The target was a cupin type-2 domain-containing protein from Bacteroidota, possibly just one domain of it: MENKPLDNVFDAPGWDKIKEYYETLIEKPGFRIEKIMSSGHTSPAEGWYDQNENETVILLKGHAVIEFEKDRRVEMKTGDVLTIYAHELHKVVFTSVDPECVWVAVFWN

The starting binder was an antibody Fv: VH: QVQLVQSGGEVKKPGASVKVSCKASGYTSTYYLISWVRQAPGQGLEWMGWISISSGRTNYEQKFQGRVTMTTDTSTGTAYMELRSLTSDDTAVYYCARGYPDDEYSYYYLFLGVWGQGTTVTVSS VL: DIQLTQSPDSLAVSLGERATINCKSSQSLFFSPFDKENLAWYQQKPGQPPKLLIYWASNRASGVPDRFSGSGSGTDFTLTISSLQAEDVAVYYCQQASNLIITFGGGTKVDIK

The two are predicted to dock like this:
Amino acid sequence: MENKPLDNVFDAPGWDKIKEYYETLIEKPGFRIEKIMSSGHTSPAEGWYDQNENETVILLKGHAVIEFEKDRRVEMKTGDVLTIYAHELHKVVFTSVDPECVWVAVFWN
Amino acid sequence: QVQLVQSGGEVKKPGASVKVSCKASGYTSTYYLISWVRQAPGQGLEWMGWISISSGRTNYEQKFQGRVTMTTDTSTGTAYMELRSLTSDDTAVYYCARGYPDDEYSYYYLFLGVWGQGTTVTVSS
Amino acid sequence: DIQLTQSPDSLAVSLGERATINCKSSQSLFFSPFDKENLAWYQQKPGQPPKLLIYWASNRASGVPDRFSGSGSGTDFTLTISSLQAEDVAVYYCQQASNLIITFGGGTKVDIK
């Protein structure tokens, strides 16, 4: 019997923290699950994310602020879950440095 | 209550290095940034940089880039600041400081609510 | 780099009178993610480390008497001591932390007249 591989969402060996850490955990037709780590990183000041997928994001550690159109801001703390539907313009305007942010994002249709 | 306890004062010659320690009293491990701030005799406060205790990530003030190294021992929650190539202009009290204890968002933004007692470094020939 | 200029450099105030300290920033300190001003005030007495008085421009830190108040926005900020007490003799510093870089003002020495 082969052992089931066990990953830990909080592990990011070799992450230099210069930019966000991204790792695809699973990718299948119609959905993917990504692990994301941020430490003070934010979206570029100009432009918005506009994506074809729905995104359900879970903040497992840290503190963040996500901005939507019309200056609408959502503050996320550890344990918070947010669904961003396709074509909802958004960007990340704050992520905590310590503790760093650990995200799991599910992209789905 | 949380206190930051620093290592004792030191007398150094020009060209030497100094390494100051800062340990949180009453914690085993927490998430926080430690800032290092110095104050020369009769002068104002000068920020040198910060270090993340949990990750070791640093951000140095430009003036000190290349001369300062900040490190941490995550197992003990101790931060260290080493300043190299000392001159008499480096004579100062060196403080470590951190944000509010863990129940306030302000510890993400370096409003320094907890200060060490200070470490006097005297650089003389 | 953001510079903070405090005025006056020193101030003498009679016991029970109002003391007003100004801090001017070279750039706006408005922090849009939280809709708050990224400014703090500190008190430092001789031989002691600084003590945080005010954060986010107007929030008093725990244990700070209500005679201390902060106000202002953008580039212009004020610390007010509504009725000066003997124990308020100190140097006062403003501080900003935009982009995770800390800058202090030059300090204002407050004495009893």

Let's begin with the site. On the target's strands lay His63, Val65, Arg73, Val93 and Phe94, and in its loops Lys17, Ser39, Gly40, Val97, Asp98 and Pro99. The antibody's CDR-H1 and CDR-H2 faced the loops, while CDR-H3 and CDR-L1 covered the strands. I'll mark antibody residues VH or VL, numbered sequentially along each chain; unmarked residues belong to the target.

Every structure and binding outcome here was computed, and none was measured. Each step was built on, and compared with, the best design so far, which I'll call the reference.

## Step 1: VH 52 and VL 33

We began with two replacements, VH Ser52Asp in CDR-H2 and VL Pro33Phe in CDR-L1. The serine had hydrogen-bonded to Asp98 and rested against it, while the proline lay on Val93 and Phe94.

Our model suggested that the pair severely hindered recognition of the target, so the starting design remained the reference. No reliable pose emerged. An aspartate beside Asp98 might have been repelled, and phenylalanine might have overfilled the proline's place, but either could have been responsible.

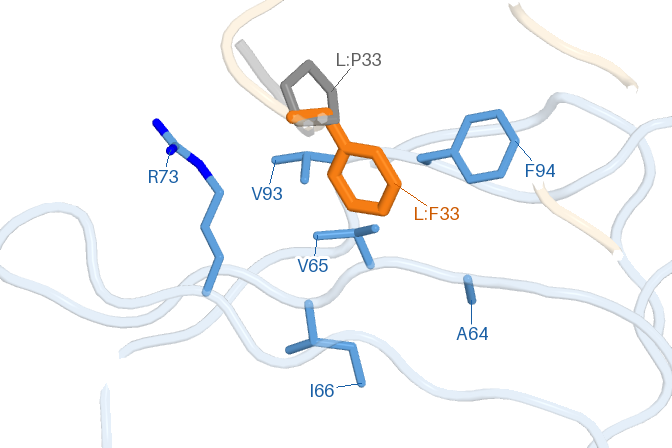
VL Pro33Phe, laid onto the reference pose near target Val65, Arg73, Val93 and Phe94, with the old side chain gray, the new one orange and target residues blue. Here and below, any dashes link polar atoms that lie close in one sampled model; the text follows the consensus of the predictions, so the two can differ.

## Step 2: VH 52 and VH 57

Next came VH Ser52Gly and VH Arg57His, both in CDR-H2. The serine was that same partner of Asp98; the arginine had leaned on Lys17 and hydrogen-bonded to Ser39.

With both introduced, predicted affinity rose, and this became the reference. The glycine only grazed Asp98, while the histidine kept a bond to Ser39 and packed against Lys17, Ser39 and Val97. VH Tyr32 and VH Ser55 gained backbone hydrogen bonds to Asp98, and VH Ser55 also bonded to the backbone of Val97, although some other contacts went. Perhaps glycine let the loops settle differently around Asp98, or histidine eased repulsion from Lys17.

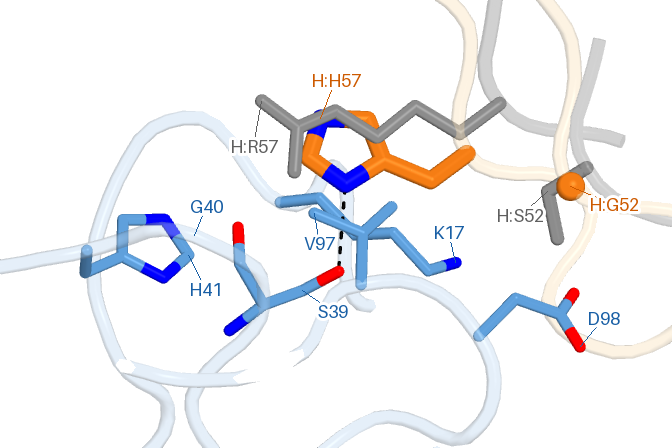
VH Ser52Gly and VH Arg57His with target Lys17, Ser39, Val97 and Asp98.

## Step 3: VH 32

The replacement here was VH Tyr32Gly, in CDR-H1, where the tyrosine had bonded to Asp98 through its backbone.

This likely made the antibody a tighter binder, and the glycine was carried forward. The backbone bond persisted and nothing new appeared, so the contacts did not explain the gain. Possibly a flexible glycine presented that backbone with less strain.

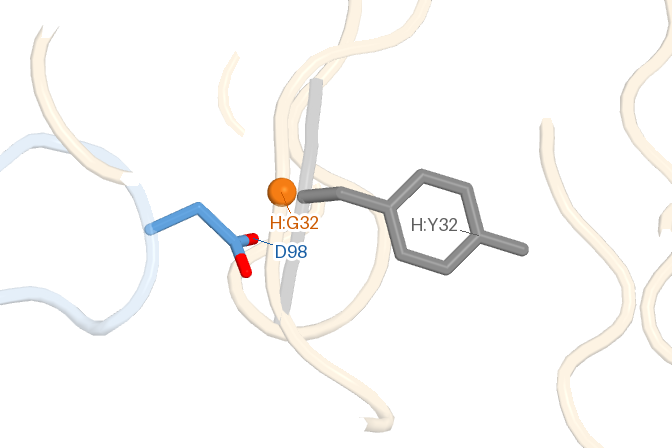
VH Tyr32Gly beside target Asp98.

## Step 4: VH 32

VH Gly32Arg then put a long, positive side chain on the residue whose backbone held Asp98.

The model suggested that this left affinity lower than before, so the glycine stayed. You might have expected a salt bridge to Asp98, but arginine made only the same backbone bond. In CDR-H3, VH Tyr105 gained contact with Lys77 and VH Tyr108 lost Ser96. The position seemed to contribute through its main chain, with bulk a burden.

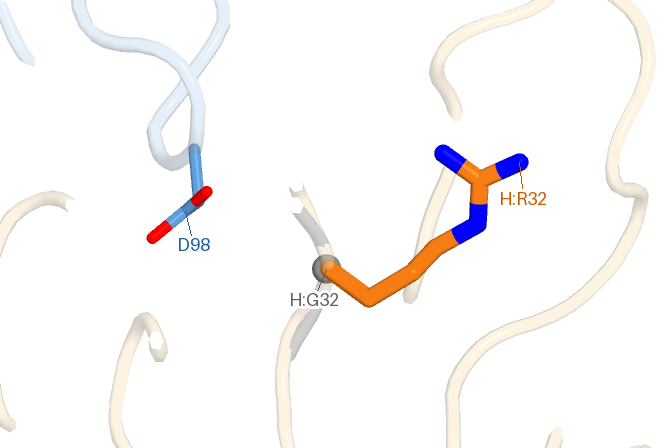
VH Gly32Arg beside target Asp98.

## Step 5: VL 32 and VL 100

Now to VL Ser32Met in CDR-L1 and VL Leu100Trp in CDR-L3. The serine had made a backbone hydrogen bond to Arg73, and the leucine had only brushed Gly40 and Val97.

With these replacements, affinity probably increased, and both entered the reference. Methionine kept the backbone bond and added packing on Arg73 and Val93, while tryptophan spread over Gly40, Phe94 and Val97. VH Tyr107 also settled on His63 and Phe94 as VH Tyr108 left His63 and Ser96. The larger side chains plausibly buried more nonpolar surface, though their shares could not be separated.

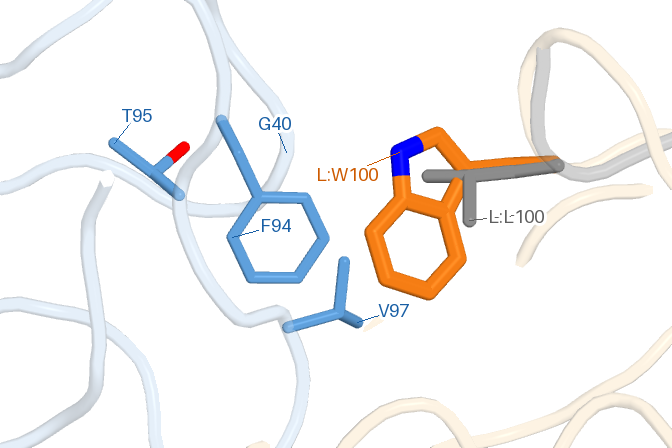
VL Leu100Trp with target Gly40, Phe94, Thr95 and Val97.

## Step 6: VH 33 and VH 54

This step combined VH Leu33Pro in CDR-H1 with VH Ser54Asp in CDR-H2. The leucine had been in marginal contact with Val97 and Asp98, and the serine's backbone had bonded to Asp98.

Our model suggested that the combination greatly hindered recognition, and it was dropped. Proline packed on Asp98. The aspartate kept the backbone bond and formed a salt bridge with Lys61, but also sat close to Asp98's negative charge. VH His57 lost its packing on Ser39 and Val97, and VH Tyr31 on Asp98. Repulsion, or a loop distorted by proline, may have outweighed the new contacts, even with a further salt bridge from VH Glu104 to Lys77.

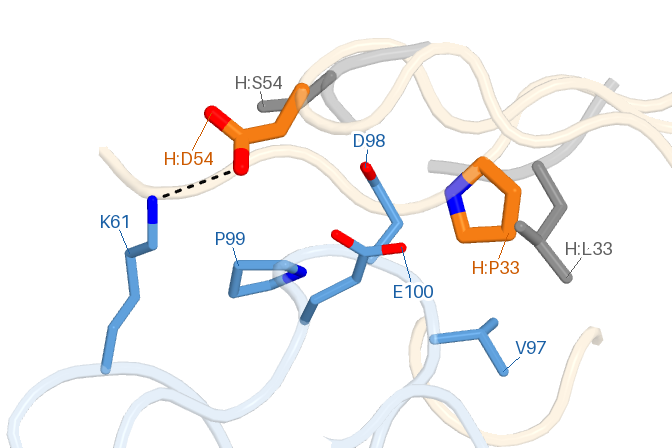
VH Leu33Pro and VH Ser54Asp with target Lys61, Val97, Asp98 and Pro99.

## Step 7: VH 53

VH Ile53Val trimmed one carbon from a CDR-H2 residue that had scarcely reached Asp98.

With valine introduced, predicted affinity held about steady, and the reference was unchanged. Valine was just as peripheral, suggesting that this side chain did little at the interface. A new contact between VH Tyr107 and Ser96 brought no evident benefit.

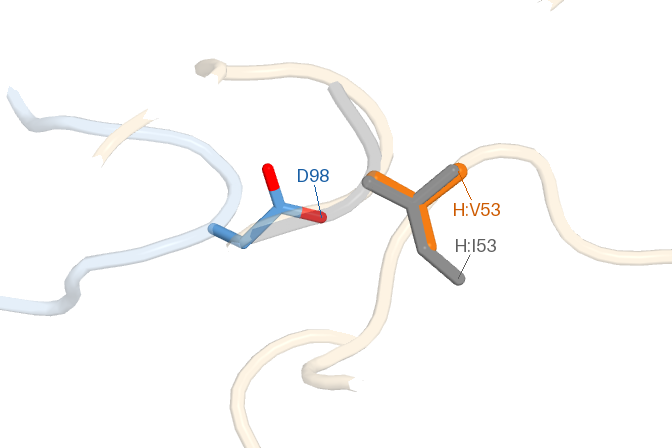
VH Ile53Val beside target Asp98.

## Step 8: VH 32 and VL 32

Here VH Gly32Tyr accompanied VL Met32Glu. The glycine's backbone had held Asp98; the methionine had bonded to Arg73 through its backbone and packed on Arg73 and Val93.

Together they likely made the antibody a much looser binder, and neither was kept. Both backbone bonds survived, but glutamate neither replaced the methionine's packing nor formed a salt bridge with Arg73. VH His57 also slipped off Val97. Tyrosine had already compared poorly with glycine, so the lost packing was probably only part of the cost.

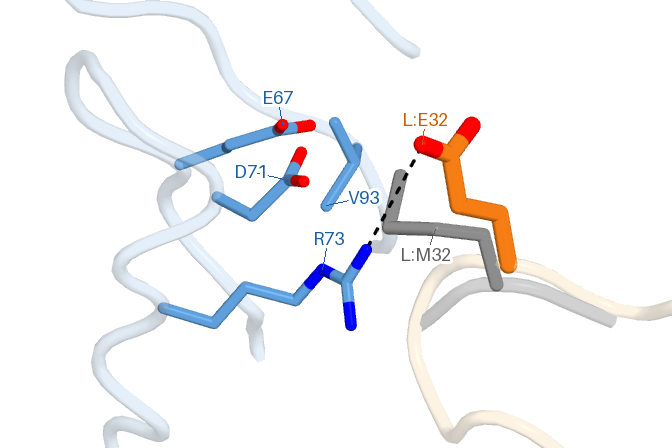
VL Met32Glu with target Glu67, Asp71, Arg73 and Val93.

## Step 9: VH 52

VH Gly52Gln placed a long, neutral, polar side chain where glycine had only skimmed Asp98.

The model suggested that this left affinity far lower than before, and the reference stood. There was no trustworthy pose from which to read contacts. Since glutamine carries no charge, my inference was that it lacked room against the target loop.

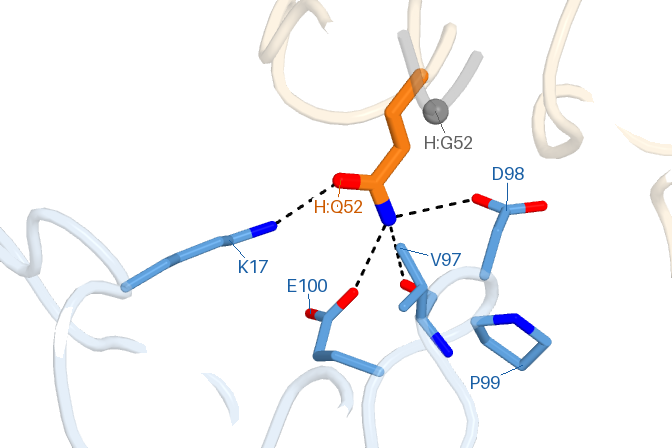
VH Gly52Gln with target Lys17, Val97, Asp98, Pro99 and Glu100.

## Step 10: VH 52 and VL 32

VH Gly52Ser and VL Met32Ser restored two starting serines, replacing the glycine next to Asp98 and the methionine lying on Arg73 and Val93.

In that event, affinity probably decreased sharply, so both were set aside. VH Ser52 and VH Ser54 regained hydrogen bonds to Asp98, but VH Ser55 gave up its bonds to Val97 and Asp98 for one to Glu100. VL Ser32 retained only the backbone bond to Arg73, and VH Tyr107 left Phe94. Either the rearranged bonds or the lost packing could have mattered; a direct bond to Asp98 was evidently no guarantee.

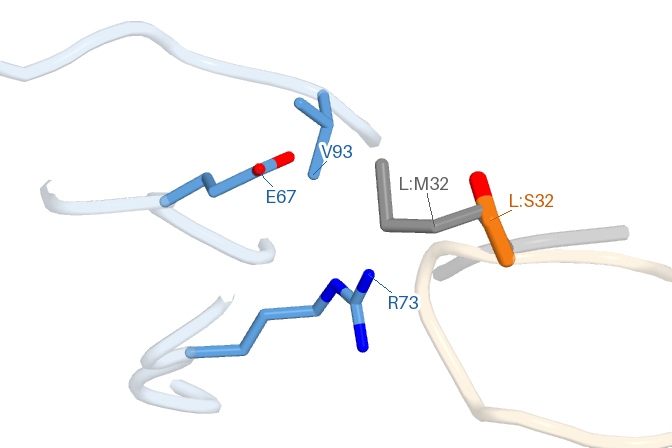
VL Met32Ser with target Glu67, Arg73 and Val93.

## Step 11: VH 52

VH Gly52Asn put an amide one carbon shorter than glutamine in place of the glycine at the edge of Asp98.

Our model suggested that asparagine strongly hindered recognition, and glycine remained. Again, no dependable pose was found. Every design with something larger than serine here had lacked one, which pointed to a tight space.

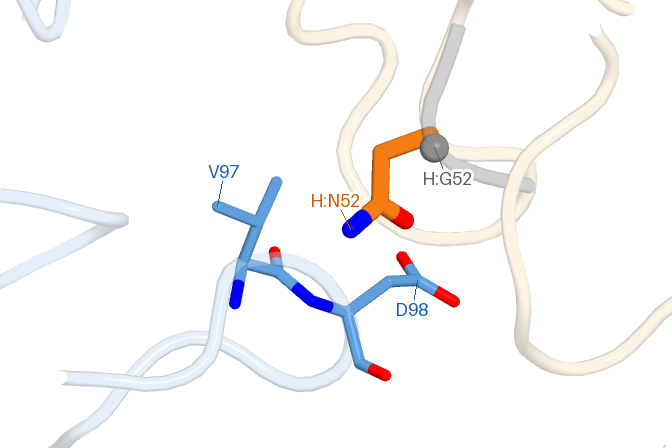
VH Gly52Asn, laid onto the reference pose beside target Val97 and Asp98.

## Step 12: VH 32 and VL 100

This step paired VH Gly32Tyr with VL Trp100Met. The glycine had supplied its backbone bond to Asp98, and the tryptophan had covered Gly40, Phe94 and Val97.

With the two introduced, predicted affinity fell steeply, and the reference was retained. Tyrosine made only glancing contact with Asp98, and methionine with Val97. Like leucine earlier, methionine seemed unable to match the broad ring's coverage, although the lost backbone bond may also have contributed.

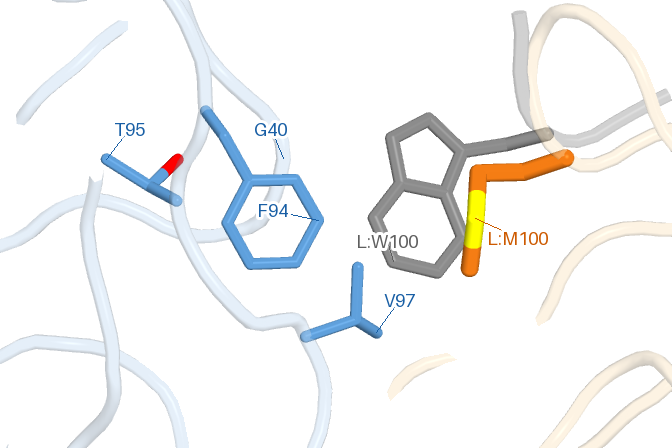
VL Trp100Met with target Gly40, Phe94, Thr95 and Val97.

## Step 13: VH 53

VH Ile53Trp substituted a large aromatic ring for the isoleucine on the fringe of Asp98.

This likely made the antibody neither tighter nor looser, so isoleucine stayed. The tryptophan's backbone bonded to Asp98 and VH Ser54 gained a bond there too, while VH Tyr107 lost Phe94. With both valine and tryptophan tolerated, side-chain size appeared to matter little.

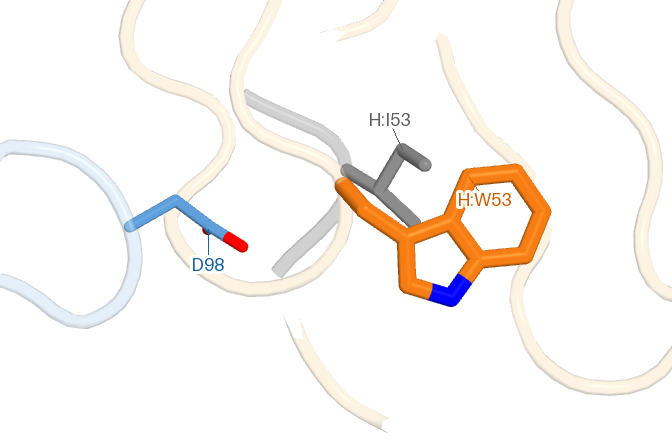
VH Ile53Trp beside target Asp98.

## Step 14: VL 34

VL Phe34Glu exchanged a CDR-L1 ring, which had rested on Phe94, for a negative charge.

The model suggested that this left affinity lower than before, and the phenylalanine was kept. Glutamate lost Phe94 and hardly reached Arg73, apparently surrendering aromatic packing without earning a salt bridge.

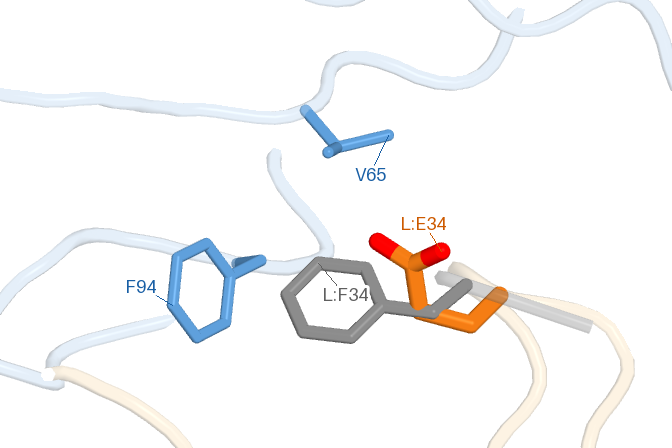
VL Phe34Glu with target Val65 and Phe94.

## What the predictions favored

The best design was the reference from step 5, carrying VH Tyr32Gly, Ser52Gly and Arg57His with VL Ser32Met and Leu100Trp. It had a confidently modelled interface and was predicted to bind far better than the start.

Its sequence was: VH: QVQLVQSGGEVKKPGASVKVSCKASGYTSTYGLISWVRQAPGQGLEWMGWIGISSGHTNYEQKFQGRVTMTTDTSTGTAYMELRSLTSDDTAVYYCARGYPDDEYSYYYLFLGVWGQGTTVTVSS VL: DIQLTQSPDSLAVSLGERATINCKSSQSLFFMPFDKENLAWYQQKPGQPPKLLIYWASNRASGVPDRFSGSGSGTDFTLTISSLQAEDVAVYYCQQASNWIITFGGGTKVDIK

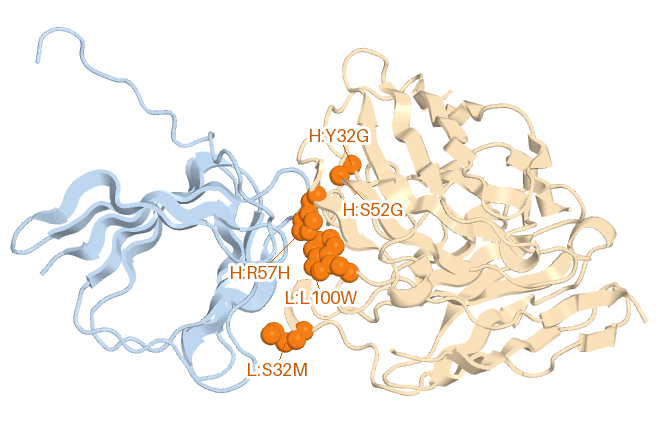
The whole final complex, with the target pale blue, the antibody pale orange and side chains that differ from the start as orange spheres.

So what did this target want? Around Asp98, the predictions favored backbone hydrogen bonds, supplied by VH Gly32, VH Ser54 and VH Ser55, and minimal bulk. Glycine beat tyrosine and arginine at VH 32 and was the best-supported choice at VH 52, whereas VH 53 tolerated different hydrophobic sizes. Alongside, VH Trp50 lay on Val97, and VH His57 combined packing with a bond to Ser39.

Around Val93 and Phe94, they favored broad nonpolar contact: methionine at VL 32, tryptophan at VL 100 and phenylalanine at VL 34, supported by VL Phe31, VL Pro33, VH Tyr107 and VH Tyr108. VL Asp35 provided the salt bridge to Arg73. The evidence for VH His57, VL Met32 and VL Trp100 came only from paired replacements.

The predictions argued against anything larger than serine at VH 52, against trading CDR-L1 packing for glutamate and, less certainly, against placing negative charge beside Asp98.